User: What chemical problem does this site on the Coenzyme Q-binding protein COQ10 START domain-containing protein pose for a 68-residue minibinder?

Target sequence: MDWCRYRFRSVWDLTAPPDAVYAVLERVEEYPGWWRQVREVTSVDERTATTRLRSLVPYDLCVTARESRRDPAGLVLEAALSGDLEGWARWTLFGHRGGTRAVYEQAVEVRKPLMRRLAVPGRPVFRANHALMMSSGRRGLRRRLDEGSRTGRAVEERRFG

Starting binder: QPPPVPKHIIRLLIIIAKIMYQKLKKNKYDDDDDDDDDEELEEALEEFQKDFKIALKYAKKNGVKINV

Predicted structure:
């Protein structure tokens, strides 16, 4: 087995409608504002950004994300990943109970040399860090979407008030 | 053929994994929603424990004693 390879799938149920969720997720540059472990995002061009990811373990992962699919009609956002992680990540959104079911999928290989040397004893650490990152991201996204909903409601009330 | 991993690093990684596991369990326990989030967290904890068991066997093979 290749102990450096991981596949992840997470399902986030959100109360916001799919177009609102898609609008937040497509703005990768804004992820540091709601996703705690995403520390920096620097645009290289319209389809490429470098990202710095922080974990509870005192190290950063630097990953370049290159957009491979942007499909607002199909509600899909996908990027090819390179750098400290190589592979891909994808959001797929569905309408669900008046809100959105956001499916996050990721398949990556760890490329950072020290982490490759420590792949076996480090595997539970990497897996736990991913789970904590996803838990934090889900909470952050919910807050960001709730803030947008309240702002929209306040604007509507002013129009009718 | 890769150089052996130092025993203190193996021990540290196991300790860190334990701490992170407890943090994951606390997050699950503190979220009292009855939605699908709990099932996904349970699956993540199961995958973690599978890899953790392998990591413990690796530590033992390398002469590392872990009090788990």
């Amino acid at each position: 087995m290749d102990w450096c390879r991981y596949r992840f799938r997470s399902v986030w149920d959100l109360t916001a409608p799919p177009d609102a969720v898609y609008a937040v997720l497509e703005r990768v540059e804004e992820y540091p504002g709601w996703w705690r472990q995403v520390r920096e995002v620097t645009s290289v061009d319209e389809r490429t950004a470098t990202t710095r990811l922080r974990s509870l373990v005192p190290y950063d992962l630097c990953v370049t994300a290159r957009e491979s699919r942007r499909d607002p009609a199909g509600l899909v956002l996908e990027a090819a990943l390179s750098g400290d992680l190589e592979g891909w990540a994808r959001w797929t959104l569905f309408g669900h109970r008046g809100g959105t079911r956001a499916v996050y999928e990721q398949a990556v290989e760890v490329r950072k040399p020290l982490m490759r040397r420590l792949a076996v004893p480090g595997r539970p650490v990497f897996r736990a860090n991913h789970a904590l990152m996803m838990s934090s991201g889900r909470r952050g996204l919910r807050r960001r979407l709730d803030e947008g909903s309240r702002t929209g409601r306040a604007v509507e009330e002013r129009r009718f008030g | 053929q890769p150089p052996p991993v130092p025993k203190h690093i193996i021990r540290l990684l196991i300790i860190i994994a334990k701490i992170m596991y407890q943090k994951l369990k606390k997050n699950k326990y503190d979220d009292d929603d009855d939605d699908d989030d709990d099932e996904e967290l349970e699956e993540a904890l199961e995958e973690f424990q599978k890899d953790f068991k392998i990591a413990l066997k690796y530590a033992k093979k390398n002469g590392v004693k872990i009090n788990v």

Expert: The site mixes nonpolar helical surface with many arginines and a neighbouring stretch of strand, so a binder must cover greasy side chains while accommodating charged and polar groups. All structures and binding outcomes here are computed predictions, not measurements. Each variant is compared with the parent, the best design so far.

User: In the starting binder, D37 forms salt bridges with the target's R138 and R142, E47 lies against R127, and Y58 covers V120 and P121. Does D37G+E47M+Y58D bind more tightly?

Expert: No, predicted binding is weaker, so the parent stays. G37 only grazes R138, M47 still meets R127, and D58 keeps V120 but loses P121. The binder's I10 now reaches P121 and its D33 pairs with R142, apparently without compensating. Losing the aromatic cover may matter, though no substitution is isolated.

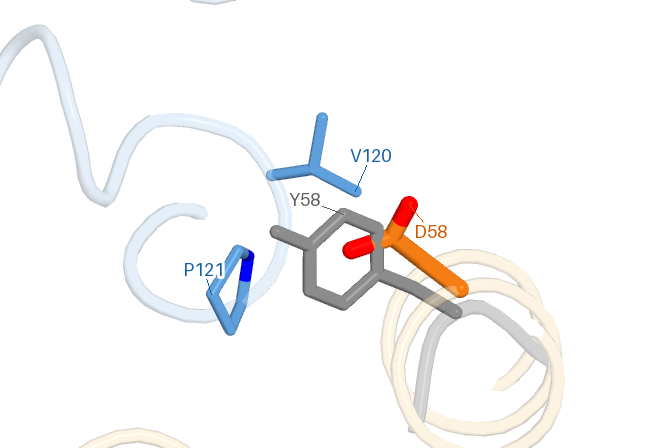
Y58D beside the target's V120 and P121, with the old side chain gray, the new one orange and target residues blue. Dashes in these pictures mark polar contacts in a single prediction; the discussion ignores those that don't recur across predictions.

User: I16 touches the target's V125, D51 pairs with R123 and R127, and A55 sits against P121 and P124. Is I16K+D51W+A55L a better binder?

Expert: No, it is predicted to be far poorer and is dropped. No reliable bound arrangement emerges, so the new contacts are unknown. A charge on the nonpolar face, lost salt bridges and crowding near the prolines are all plausible causes.

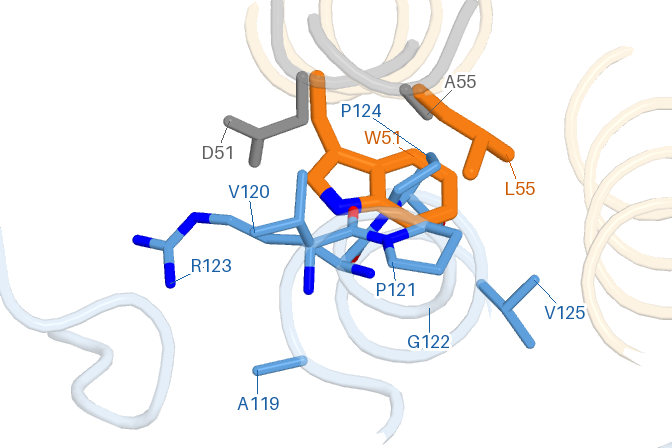
D51W and A55L laid onto the parent's pose, beside target residues A119 through V125.

User: V5 contacts the target's L118, K23 lies across L56 and L132, and N27 brushes L132, S135 and R139. Does V5I+K23M+N27L improve binding?

Expert: Yes, in the prediction, and it becomes the parent. All three positions keep their partners. Methionine probably suits the target's leucines because it offers lysine's reach without the charge, but the other substitutions may share the credit.

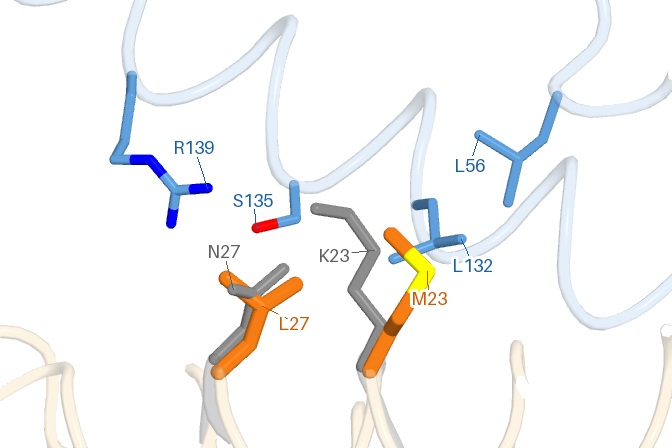
N27L and K23M near the target's L56, L132, S135 and R139.

User: P4 grazes the target's R117, D31 has no lasting contact, and D37 pairs with R138. Is binding tighter with P4Q+D31T+D37G?

Expert: No, computed binding is essentially unchanged, and the parent stays. Q4 makes no stable contact, while T31 and G37 just skim R138. The binder's P3 and E40 lose hydrogen bonds to R117 and V11, but its D34 and D36 now pair with R138, and D36 bonds to the backbone of D13. Neighbouring acids seem able to stand in for D37.

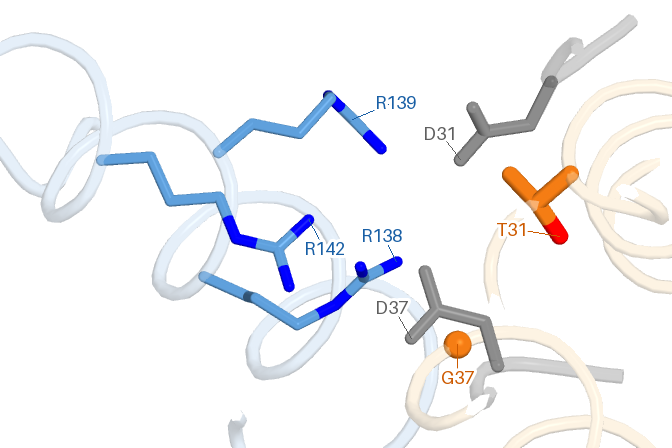
D37G and D31T near the target's R138, R139 and R142.

User: L24 nestles against the target's A128, A131 and L132. E40 hydrogen-bonds to S10 and the V11 backbone and pairs with R138, while Y58 covers V120 and P121. Is L24V+E40D+Y58K the better binder?

Expert: No, it is modelled as much poorer and is discarded. V24 keeps its neighbours. D40 retains the V11 bond but loses the S10 bond and the salt bridge, and K58 touches only V120. The binder's A55 shifts from P121 to V120, and its E47 pairs with R127. Exposing P121 and shrinking residue 24 could both weaken the nonpolar packing.

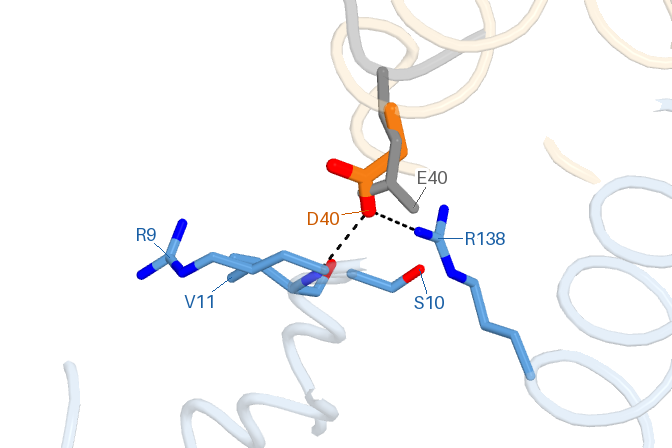
E40D beside the target's R9, S10, V11 and R138.

User: D34 pairs with the target's R142, E47 rests on R127, and Y58 spans V120 and P121. Does D34G+E47Y+Y58V help?

Expert: No, it makes predicted binding worse, leaving the parent in place. G34 loses contact, Y47 stays against R127, and V58 reaches only V120. Aspartate, lysine and valine at 58 all give up P121, which suggests that tyrosine's size matters, although each comes with other substitutions.

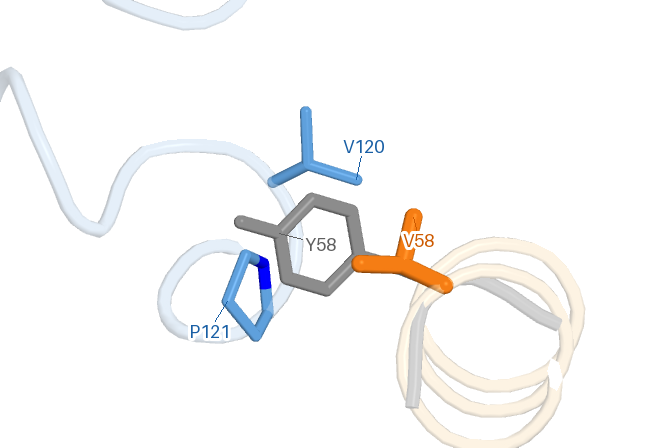
Y58V next to the target's V120 and P121.

User: E40 bonds to the target's S10 and V11 backbone and pairs with R138. Does E40N alone tighten binding?

Expert: Yes, it is predicted to bind more tightly and is the new parent. N40 still touches S10 and bonds to the V11 backbone, but gives up the S10 hydrogen bond and the salt bridge. The binder's D36 now touches D13. These contacts do not readily explain the gain; perhaps a neutral amide costs less to shield from water against the strand.

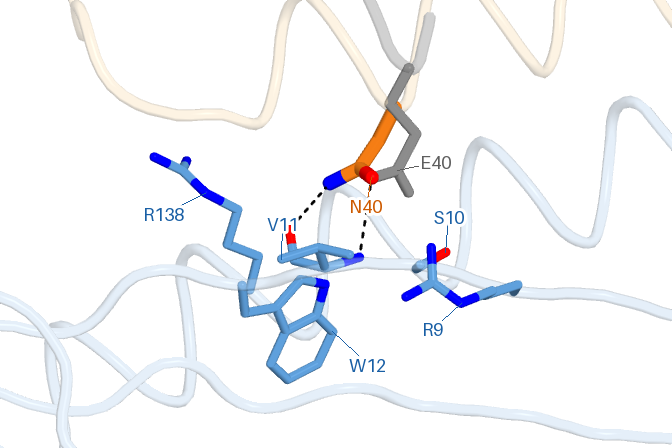
E40N near the target's R9 through W12 and R138.

User: D36 pairs with the target's R101 but also lies against the like-charged D13. E47 touches R127, and I54 touches W3. Is D36A+E47A+I54V a better binder?

Expert: No, the prediction puts it on par with the parent, which is kept. A36 settles against V11, while A47 and V54 keep their partners. The binder's D34 now approaches D13, so any relief from repulsion may be offset by that and by losing R101.

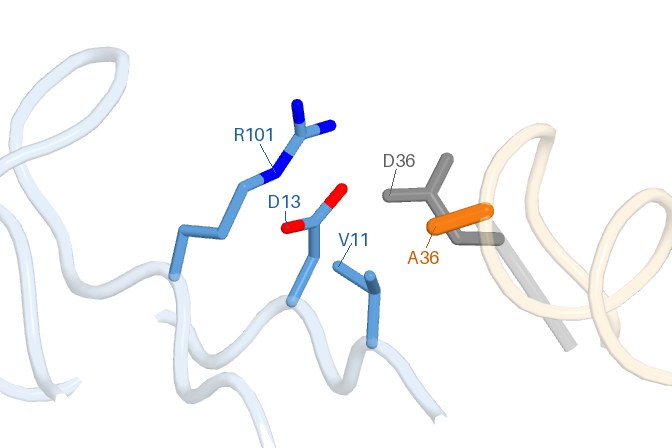
D36A among the target's V11, D13 and R101.

User: K18 and Q49 have no consistent target contact, and E47 leans on the target's R127. Does K18Q+E47G+Q49E improve binding?

Expert: No, it is roughly neutral in the model and is not adopted. Q18 and E49 stay clear of the target, and G47 hardly meets R127. Since both alanine and glycine are tolerated, the side chain at 47 probably contributes little.

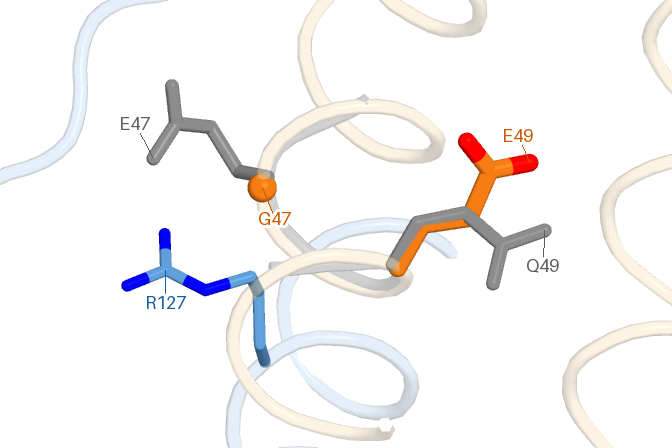
E47G and Q49E, with the target's R127.

User: I10 skims the target's P121, L13 lies against L118 and P121, and D37 bonds to S135 and pairs with R138. Does I10V+L13K+D37N bind more tightly?

Expert: No, predicted binding is far weaker, so the parent stands. The complex cannot be placed with confidence. L13K is the likeliest cause, since it puts a charge against leucine and proline, whereas losing the acid at 37 is tolerated in another variant. That remains an inference.

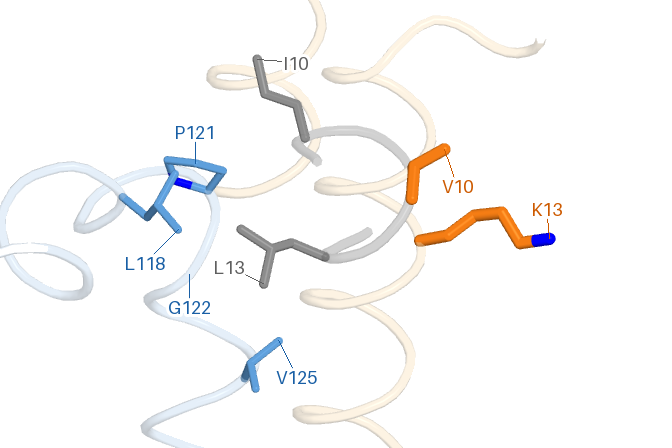
L13K and I10V overlaid on the parent's pose, near the target's L118, P121, G122 and V125.

User: D35 makes salt bridges with the target's R138 and R142. Is the D35E version better?

Expert: No, the two are predicted to be comparable, and D35 stays. E35 holds no regular contact, so these salt bridges appear dispensable, perhaps because other acids lie nearby.

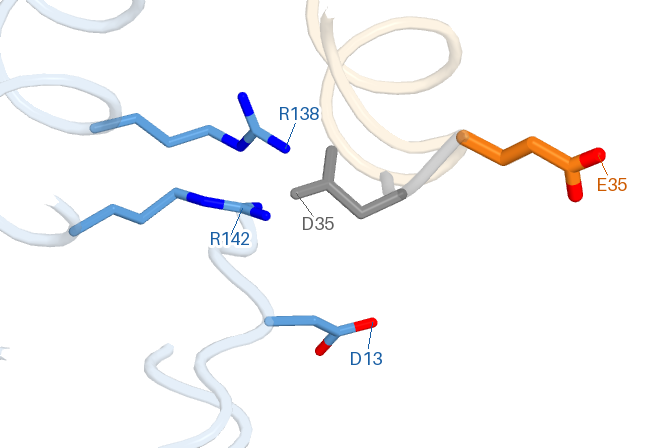
D35E near the target's D13, R138 and R142.

User: I16 meets the target's V57 and V125, M23 meets L56 and L132, and F52 meets P124. Does I16A+M23I+F52Y improve on the parent?

Expert: No, the computed effect is about neutral, and it is set aside. A16 only brushes V125, I23 keeps L132 but not L56, and Y52 stays on P124. The binder's L13 gains G122. Position 16 seems to tolerate a smaller nonpolar residue, so any harm from lysine there would come from charge or length.

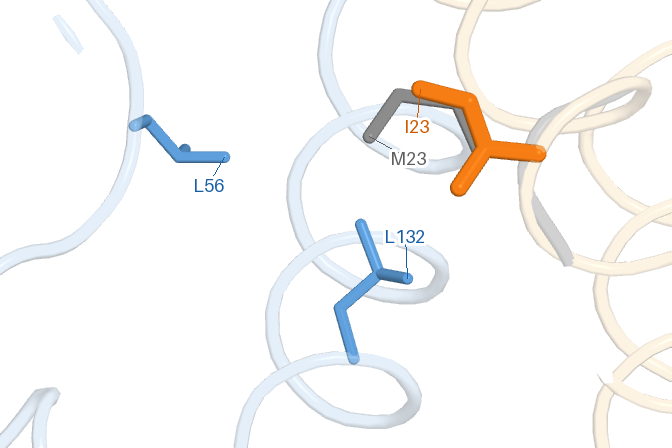
M23I beside the target's L56 and L132.

User: M20 sits among the target's L56, V125, A128 and N129. D35 pairs with R138 and R142, and D36 with R101, next to D13. Is binding tighter with M20Q+D35E+D36S?

Expert: No, predicted binding hardly changes, so the parent remains. Q20 keeps L56, V125 and A128 and hydrogen-bonds to the V125 backbone, which may pay for burying a polar group of methionine's shape. E35 disengages, and S36 touches V11 and D13.

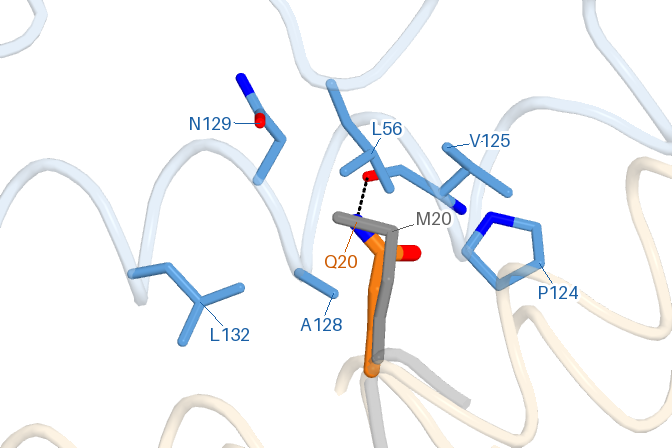
M20Q among the target's L56, V125, A128, N129 and L132.

User: M23 covers the target's L56 and L132, N40 contacts S10 and the V11 backbone, and A55 abuts P121 and P124. Is M23K+N40E+A55T the better binder?

Expert: No, it is expected to be poorer and is not kept. K23 scarcely reaches the leucines. E40 regains the S10 hydrogen bond, T55 keeps the prolines and bonds to the V120 backbone, and the binder's I5 gains P121. Restoring charges at 23 and 40 probably outweighs these additions, and leaves the effect of T55 unclear.

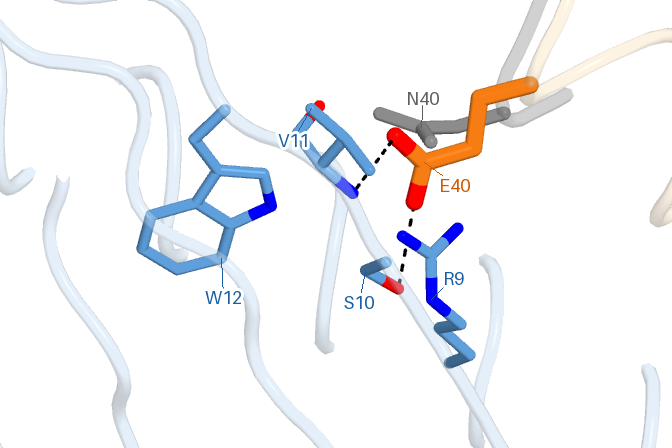
N40E alongside the target's R9, S10, V11 and W12.

User: The backbone of P3 bonds to the target's R117, A17 touches P124, and L24 fits against A128, A131 and L132. Does P3D+A17I+L24Y improve binding?

Expert: No, it makes modelled binding much worse, and the parent is retained. D3 lets go, I17 adds V125, and Y24 loses L132. Elsewhere in the binder, M23 loses L132 and F52 loses P124, though D36 pairs with R142. Extra bulk at 17 or 24 may prise the surfaces apart.

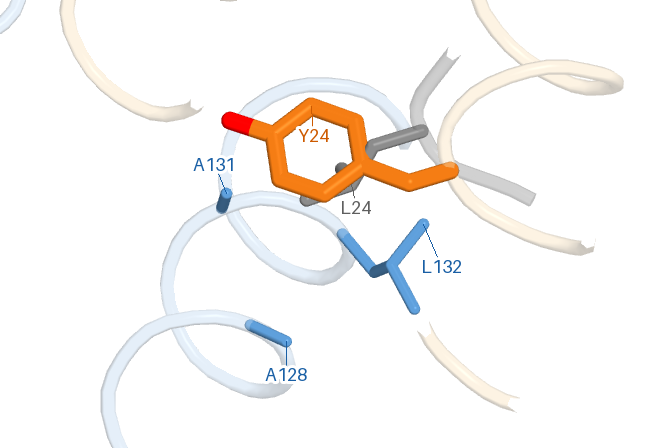
L24Y against the target's A128, A131 and L132.

User: L27 lightly touches the target's L132, S135 and R139, D33 has no fixed partner, and D35 pairs with R138 and R142. Does L27V+D33E+D35E bind more tightly?

Expert: No, binding is predicted to be about the same, so nothing is carried forward. V27 makes the same glancing contacts, and neither glutamate engages the target. These positions seem peripheral.

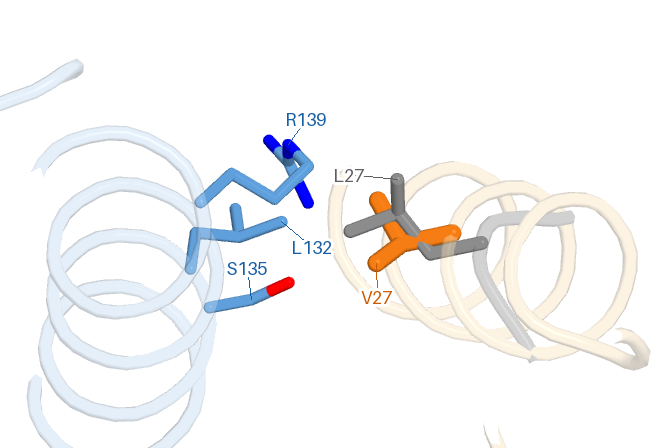
L27V near the target's L132, S135 and R139.

User: D31 grazes the target's R138, D36 pairs with R101 while crowding D13, and D37 bonds to S135 and pairs with R138. Is D31N+D36A+D37E a better binder?

Expert: Yes, it is predicted to be better and becomes the parent. N31 still grazes R138, A36 rests on V11, and E37 keeps S135 and R138. The binder's D34 moves near D13. Removing the acid at 36 may ease repulsion, but variants with alanine or serine there are otherwise neutral. The longer reach of E37 or the lost charge at 31 may therefore contribute.

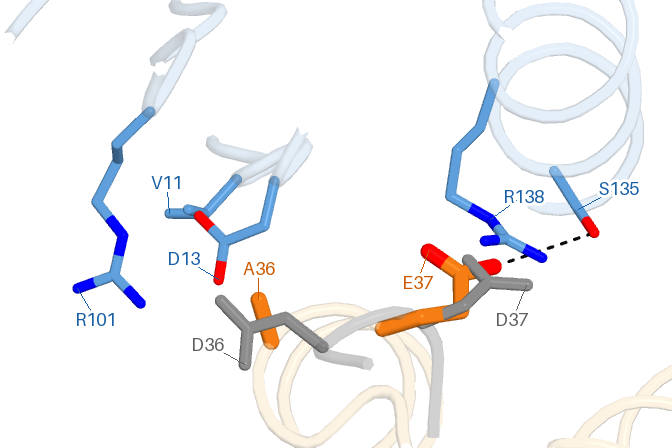
D36A and D37E with the target's V11, D13, R101, S135 and R138.

User: A17 touches the target's P124. Does A17G help?

Expert: No, it is computed to be roughly neutral, and alanine stays. G17 leaves P124 and just brushes V125, while the binder's L13 gains G122. The methyl group seems to add little.

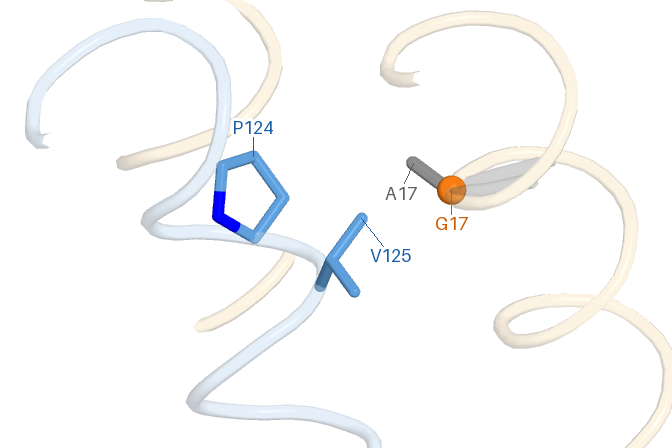
A17G beside the target's P124 and V125.

User: M23 lies against the target's L56 and L132. Does M23L tighten binding?

Expert: No, predicted binding is essentially the same, so methionine stays. Like isoleucine, L23 keeps L132 and loses L56. Nonpolar character probably matters more here than exact shape.

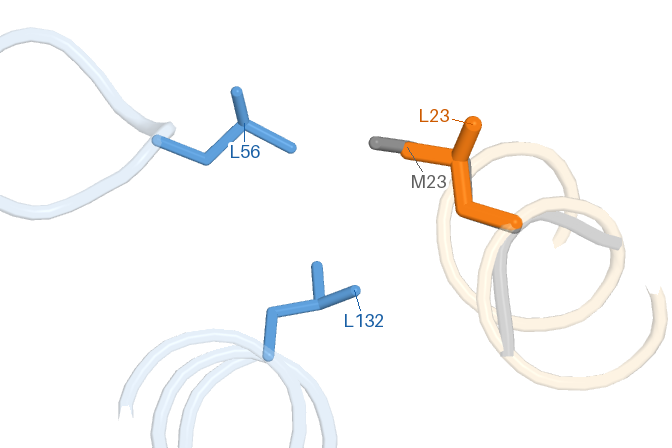
M23L next to the target's L56 and L132.

User: Which design is best overall?

Expert: The one carrying V5I+K23M+N27L+D31N+D36A+D37E+E40N. It is predicted to bind far better than the start, with a confidently modelled interface.

Final binder: QPPPIPKHIIRLLIIIAKIMYQMLKKLKYDNDDDDAEDENLEEALEEFQKDFKIALKYAKKNGVKINV

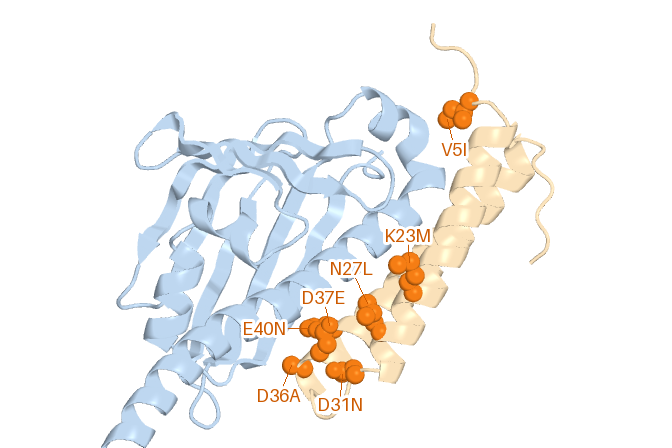
The whole final complex, with the target pale blue, the binder pale orange and side chains that differ from the start as orange spheres.

User: What does this target want from a binder?

Expert: The predictions favor a continuous nonpolar face. On the binder, I5, I9 and L13 cover the target's L118, and I16, M20, M23 and L24 follow the surface from V125 to L132. F48, F52, A55 and Y58 enclose the stretch around P121 and P124. Position 23 accepts methionine, leucine or isoleucine, and 20 tolerates a hydrogen-bonding glutamine. Leucine at 24, tyrosine at 58 and small residues at 17 and 55 look safest, though that evidence comes largely from combined substitutions.

Among the polar positions, the clearest predicted preference is asparagine over glutamate at 40, against the target's V11 backbone. The best design also places alanine at 36 and acids at 34, 37 and 51 facing arginines, while the acids at 35 and 47 seem expendable. The predictions argue against lysine at 13, 16 or 23, extra bulk at the close-fitting positions, and replacements at 58 that uncover the target's P121.